# Fitting a nanobody to a response regulator

A surface that mixes greasy side chains, charges and backbone polar groups poses a chemical problem: a binder must cover the nonpolar parts while replacing the water it strips from the polar ones. Here that surface belonged to a two-component system response regulator from Pseudomonadota, possibly a single domain, and the binder was a nanobody.

Target: MRILLIEDDMLIGDGIKTGLSKMGFSVDWFTQGRQGKEALYSAPYDAVILDLTLPGMDGRDILREWREKRSA

Starting nanobody: QVQLVESGGGLVQPGGSLRLSCAASGFTSSINAMAWFRQAPGKEREGVSWLSLSSGSATYVDSVKDRFTISRHNANNTVYLQMNMLKPEDTAIYYCAAIRATILGDYLIILIYWGQGTQVTVSS

Structure prediction before any mutation:
């Protein structure tokens, strides 16, 4: 199972990635919303964990863009 | 254990019609939306249609607007994609998806449950 994690805090992000990896998940962790958005478009994920407090882009905006880009 | 069972794919001539079905079962909590995606060879998986299960609102990618219709059976989590006026460029593997979204603390958690896919081939 493949998880997309978008979290800018290095300590929190590492903790989440490490914990989920010990549970047997494959975790792609990005610290910037733009990097996470690019990954979301390039691979099918089974879950997305979005930090709603990301600087520069609201996590809801990332999801909305993903749907709108695919609607074209 | 959530299961999505797709059916209705096949080979059809240009201008023809197919109806895809997706039955979702085994869920223990609400599903926010069900959707159809497709993936042509060498392309990214793209959204085709989205149906909100709470509002009943339907959305379509522009290339299928007025040709495809997403609908649901009132009694269960079965959705359909009626595909009319099919074109060769509609050839793809069509995937059903069930989408759950929830907020946990400062995080939006989106779970995506994928079907196995059903092949649609439009060729003369």
């Amino acid at each position: 199972m493949r998880i997309l994690l978008i979290e800018d805090d290095m300590l929190i992000g590492d903790g989440i990635k490490t914990g989920l990896s010990k549970m047997g998940f494959s975790v792609d962790w990005f610290t910037q919303g733009r990097q996470g958005k690019e990954a979301l478009y390039s691979a099918p994920y089974d879950a997305v964990i979005l930090d709603l407090t990301l600087p520069g882009m609201d996590g809801r905006d990332i999801l909305r863009e993903w749907r709108e880009k695919r609607s074209a | 254990q959530v299961q999505l069972v797709e059916s209705g794919g096949g080979l059809v001539q240009p201008g023809g019609s197919l109806r895809l079905s997706c039955a979702a079962s085994g869920f223990t909590s609400s599903i926010n939306a069900m959707a159809w995606f497709r993936q042509a060879p060498g392309k990214e998986r793209e959204g085709v249609s989205w149906l909100s299960l709470s509002s009943g609102s339907a959305t379509y990618v522009d290339s299928v607007k007025d040709r495809f219709t997403i609908s649901r059976h009132n009694a269960n989590n079965t959705v359909y994609l009626q595909m009319n006026m099919l074109k060769p460029e509609d050839t793809a593997i069509y995937y059903c998806a069930a989408i759950r979204a929830t907020i946990l603390g400062d995080y939006l958690i989106i779970l995506i449950y994928w079907g196995q896919g059903t092949q649609v081939t439009v060729s003369s």

Every structure and binding effect below was computed by a predictive model, not measured. Numbering is sequential along each chain, and all mutations were in the nanobody.

Initially, the nanobody's CDR3 loop ran alongside the target, with D106, L108, I110 and I112 making backbone hydrogen bonds to target L52, L50, V48 and D46, respectively. This design was the first baseline, the leading design on which each step was built and against which it was judged.

## Step 1: I103V, Y107K, L111F

These mutations were predicted to impair binding and were dropped. Previously, I103 had rested against target L52 and L111 against target A47, while Y107 hydrogen-bonded to target E7 amid nonpolar contacts. The variant had no reliable pose, leaving the cause unresolved.

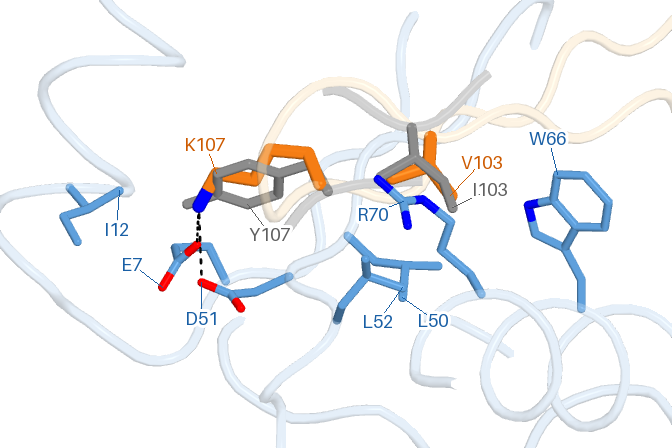
Y107K and I103V near target E7, L50, D51 and L52, with old side chains gray, new ones orange and target residues blue. Each close-up shows one of several predicted models, with close polar atoms joined by dashes; a bond that most other predictions lack is treated as absent in the text.

## Step 2: L108P

The predicted effect of L108P was strongly negative. L108 had contacted target L50 and L52 and shared a backbone hydrogen bond with the former. The variant could not be placed confidently, but proline lacks an amide hydrogen and probably disrupted this strand-like pairing.

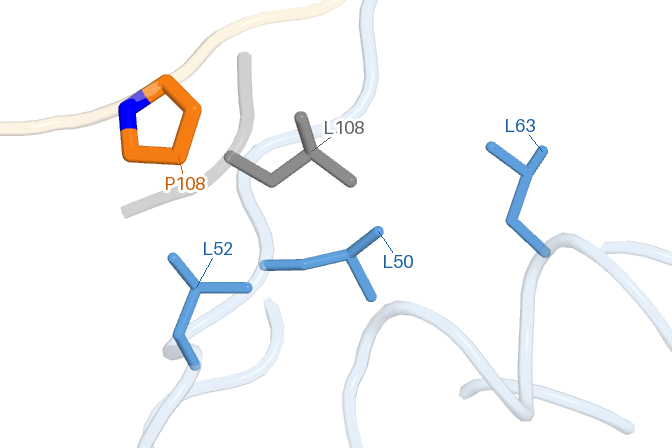
L108P laid onto the earlier design's pose, beside target L50, L52 and L63.

## Step 3: S52A, D106R, I112Y

This trio was predicted to strengthen binding and became the baseline. D106 had leaned on target T53, whereas R106 formed salt bridges with target E7 and D51, a plausible benefit of reversing its charge. Y112 added contacts with target L40 and Y45, and in CDR2, A52 met target W66 where serine had lacked a consistent partner. The pose also shifted, so no single mutation could be credited.

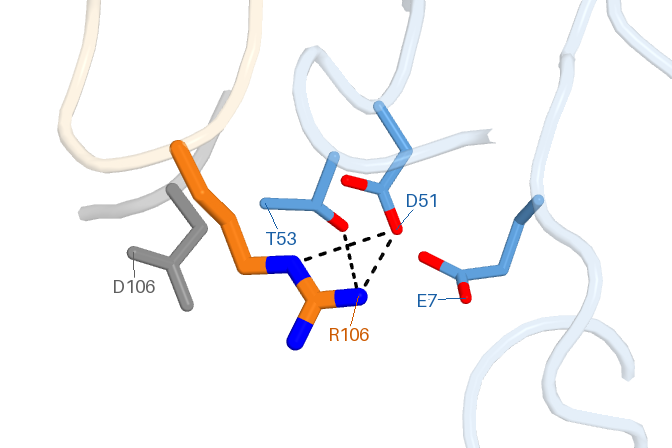
D106R with target E7, D51 and T53.

## Step 4: A52Y, S55Q

Predicted binding was essentially unchanged, so the baseline stood. Tyrosine lay against target W66 as alanine had, while Q55 gave up serine's contact with target E68. The extra bulk brought no evident gain.

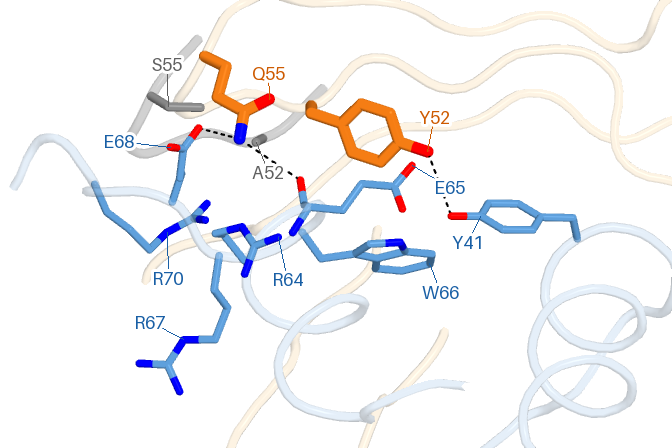
S55Q and A52Y near target E65, W66, R67 and E68.

## Step 5: S54T, L108R

The pair underperformed in silico and was discarded. T54 lost serine's faint contact with target R67. R108 kept the backbone bond and its contacts with target L50, L52 and L63, but no longer reached target G59. A charge among leucines was a plausible liability, though it was not tested alone.

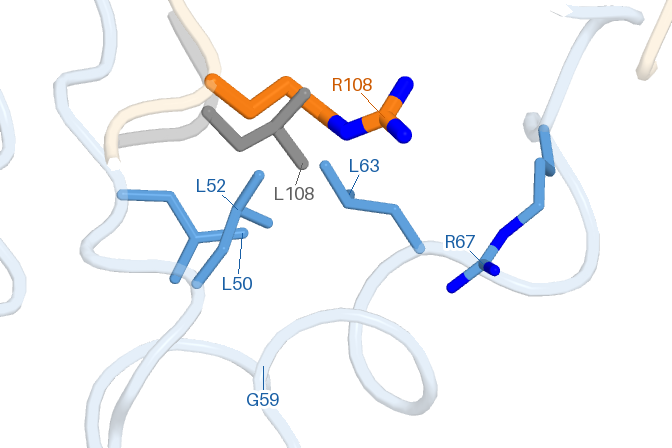
L108R among target L50, L52, G59 and L63.

## Step 6: S54G, L104S

Together these were predicted to stabilize the complex, and both were carried forward. Where S54 had grazed target R67, G54 made a backbone hydrogen bond with target W66, perhaps because glycine permits conformations that serine disfavors. Position 104 had no persistent contact before or after. Elsewhere, framework G47 and CDR3's Y112 gained hydrogen bonds to the backbone of target S42 and L40, respectively.

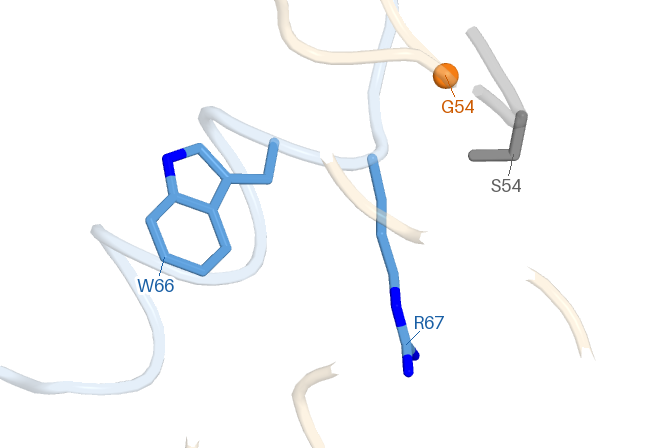
S54G beside target W66 and R67.

## Step 7: R106K, Y107R, L111S

This combination was predicted to weaken binding severely and was set aside. K106 lost arginine's salt bridges to target E7 and D51. R107 bridged to target E7 but surrendered tyrosine's contacts with target I16 and D51, while position 111 remained peripheral. Positive charge alone apparently could not replace the earlier side chains.

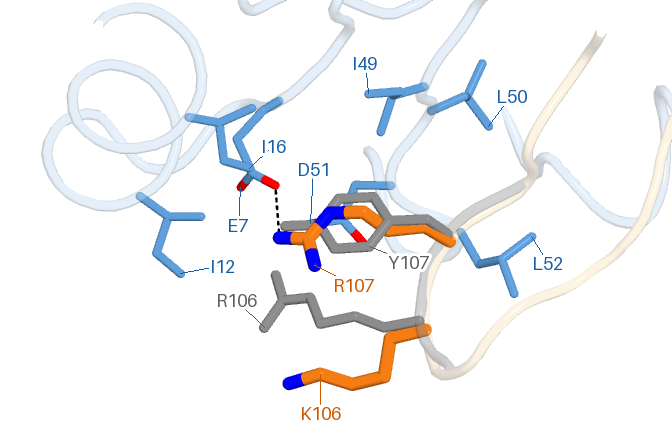
Y107R and R106K near target E7, I16, I49, L50 and D51.

## Step 8: G54S, R106F, Y112F

The predicted effect was negative, and the baseline was retained. S54 lost the backbone bond to target W66, and F106 traded its salt bridges for contact with target T53. F112, lacking a hydroxyl, lost the hydrogen bond to target L40. Any of these polar losses could have contributed.

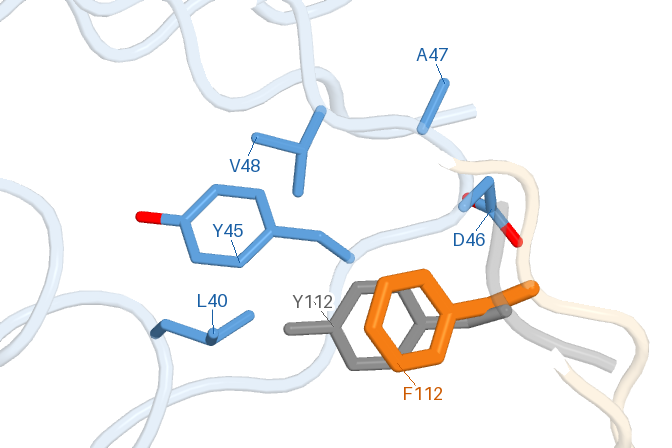
Y112F among target L40, Y45, D46 and V48.

## Step 9: I103P

I103P performed about as well as the baseline in silico and was not adopted. Isoleucine's contacts with target L52 and L63 faded to a light touch, suggesting they mattered little. Unlike position 108, this one had no backbone bond to the target for proline to disrupt.

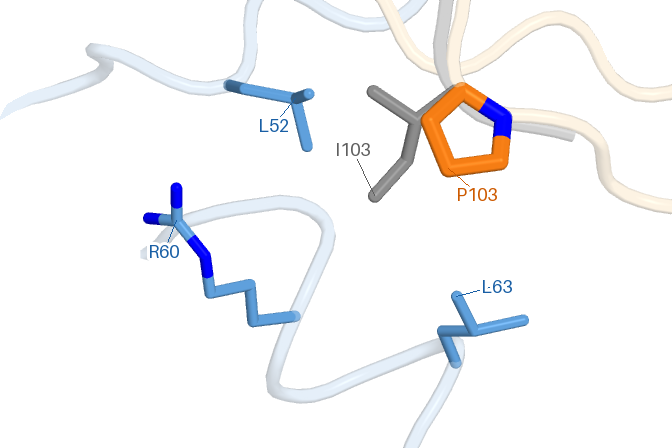
I103P near target L52, R60 and L63.

## Step 10: S55F

S55F was predicted to destabilize the complex and was rejected. Serine had hydrogen-bonded to the backbone of target E65. Phenylalanine instead lay against target E68, K69 and R70, and the nanobody's A52 lost contact with target W66. The bulky ring may have suited this charged loop poorly and displaced CDR2.

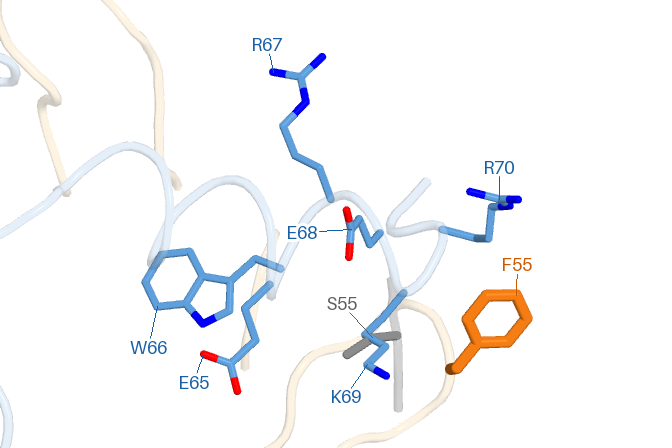
S55F near target E65, W66, E68, K69 and R70.

## Step 11: Y107K

On its own, Y107K was predicted to impair binding greatly, so tyrosine stayed. Lysine formed salt bridges with target E7 and D51, but the neighboring R106 lost its own, so the charge pairing merely changed hands. Tyrosine's contacts with target I16 and L50 also disappeared. Its ring probably supplied nonpolar coverage that lysine, like arginine in step 7, could not.

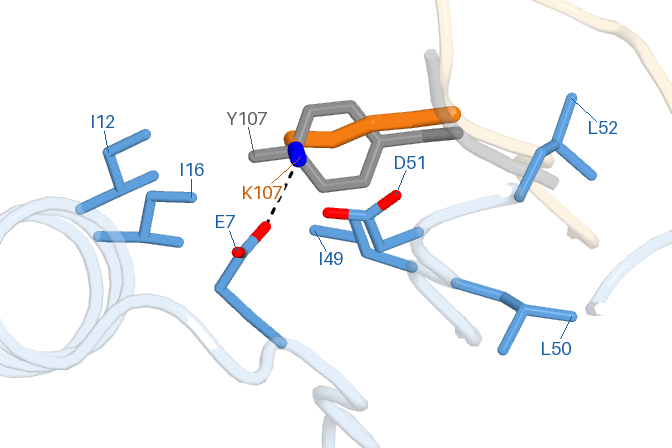
Y107K among target E7, I16, I49, L50 and D51.

## Step 12: N32D

This CDR1 mutation outperformed the baseline in silico by a wide margin and was kept. Asparagine had only brushed target W66 and R67, whereas aspartate, nearly the same shape but charged, formed a salt bridge with target R67. That pairing likely drove the gain, alongside a new backbone bond between the nanobody's S55 and target W66.

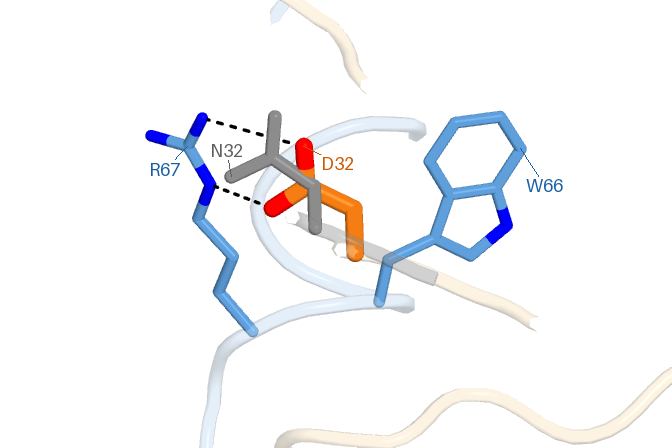
N32D beside target W66 and R67.

## Step 13: S55K

Predicted binding hardly moved with S55K, and serine was retained. Lysine rested against target E65 but lost serine's hydrogen bonds to target E65 and W66. Those bonds therefore seemed dispensable, or were offset as the nanobody's D32 and A33 gained contact with target W66.

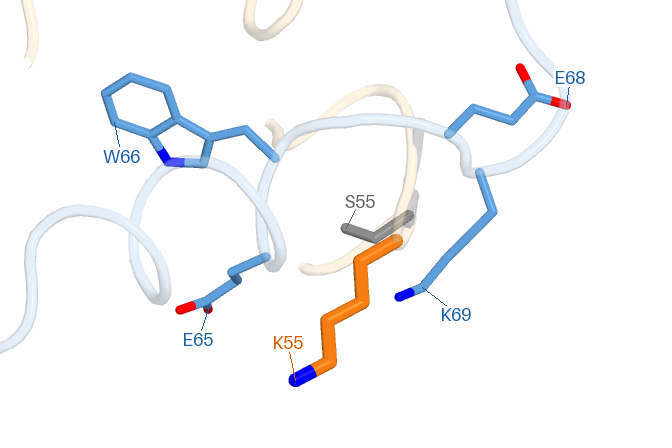
S55K near target E65, W66, E68 and K69.

## Step 14: D32N, R106L, L111R

These mutations were predicted to weaken binding and were not kept. N32 lost the salt bridge to target R67, L106 lost the one to target D51, and R111 only skimmed target A47, which leucine had contacted. Given step 12, the reversal at position 32 probably explained at least part of the decline.

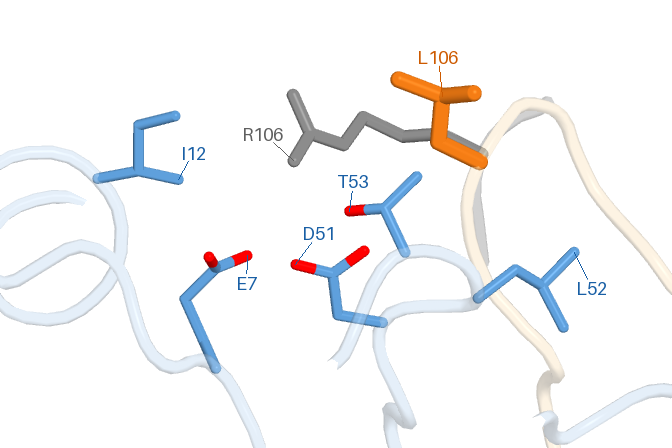
R106L near target E7, D51, L52 and T53.

## Step 15: I103D, G105F

The variant underperformed in silico, leaving the baseline in place. Aspartate lost isoleucine's contact with target L63, and both new side chains only grazed target L52 and R60. Since proline had been tolerated at 103, lost packing was an unconvincing explanation. Charge near the leucines, or the loss of glycine's flexibility, may have mattered more.

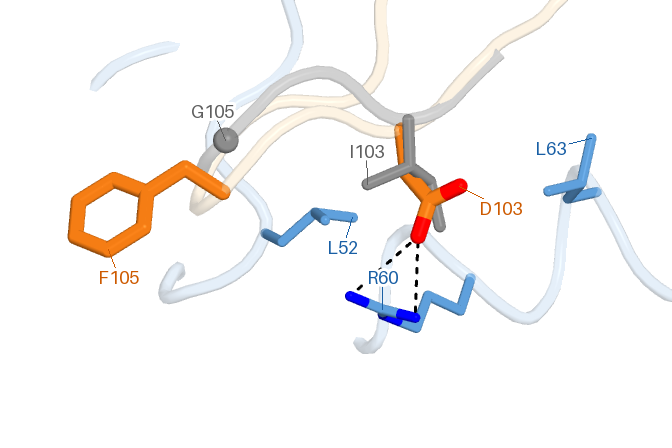
I103D and G105F near target L52, R60 and L63.

## Step 16: A101I, I110M

The predicted effect was sharply negative, and the pair was discarded. I101 added contact with target L63 while keeping alanine's contacts with target W66 and R67, and M110 retained isoleucine's partners, target L40, V48 and W66. These contacts did not explain the drop, although losses at nanobody positions 55, 103 and 111 hinted at a disturbed fit.

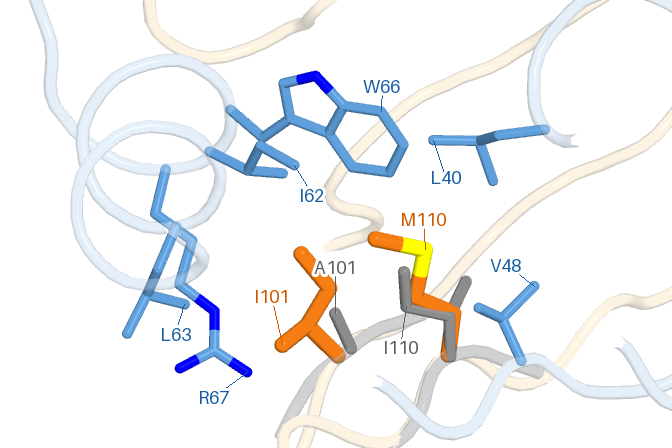
I110M and A101I among target L40, V48, L63, W66 and R67.

## Step 17: D32Y, G105L

These mutations were predicted to destabilize the complex substantially and were dropped. Y32 exchanged the salt bridge for contacts with target L63, W66 and R67, and the nanobody's A101 lost its hold on the latter two. L105, like glycine, scarcely reached target L52. Losing the aspartate was the likelier cause, though it was not isolated.

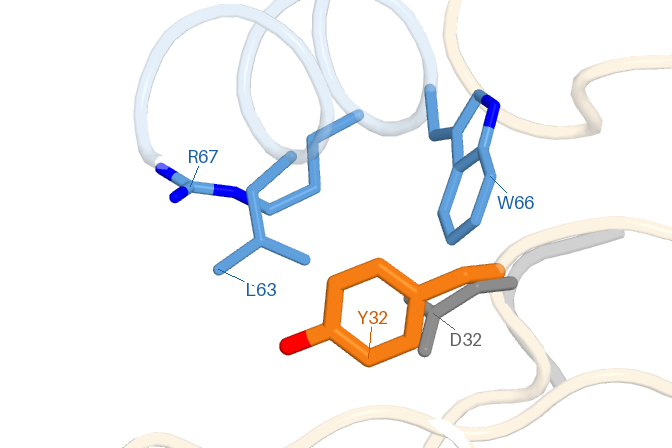
D32Y beside target L63, W66 and R67.

## What the predictions favored

The best design came from step 12 and carried N32D, S52A, S54G, L104S, D106R and I112Y. It far outperformed the start in silico, with a confidently modelled interface.

Final nanobody: QVQLVESGGGLVQPGGSLRLSCAASGFTSSIDAMAWFRQAPGKEREGVSWLALGSGSATYVDSVKDRFTISRHNANNTVYLQMNMLKPEDTAIYYCAAIRATISGRYLIILYYWGQGTQVTVSS

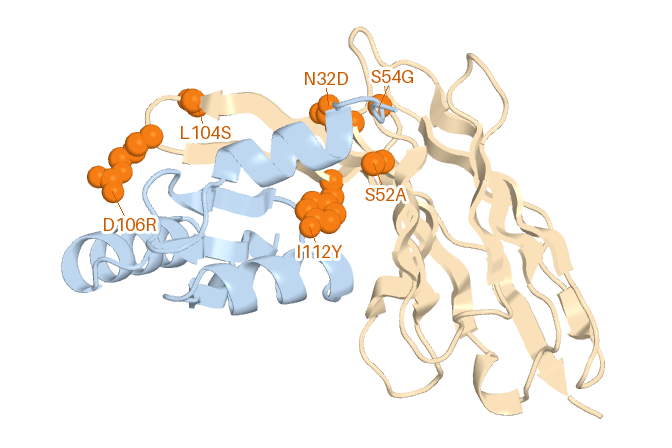
The final complex, with the target pale blue, the nanobody pale orange and side chains that differ from the start as orange spheres.

The predictions favored a CDR3 backbone paired with target D46, V48, L50 and L52, with leucine at 108 and isoleucine at 110 covering nearby nonpolar residues. Single mutations gave the clearest support to aspartate at 32, opposite target R67, and tyrosine at 107, spanning target E7 and the adjacent hydrophobic surface. Arginine at 106 facing target D51, tyrosine at 112 reaching target L40, and glycine at 54 beside target W66 were supported only in combinations.

The predictions argued against proline in the paired strand, positive residues at 107 and phenylalanine at 55. More tentatively, they disfavored charge at 103 or 108, larger residues at 101 or 105, and methionine at 110. A new salt bridge appeared worthwhile when it engaged an unpaired target charge without sacrificing nonpolar coverage.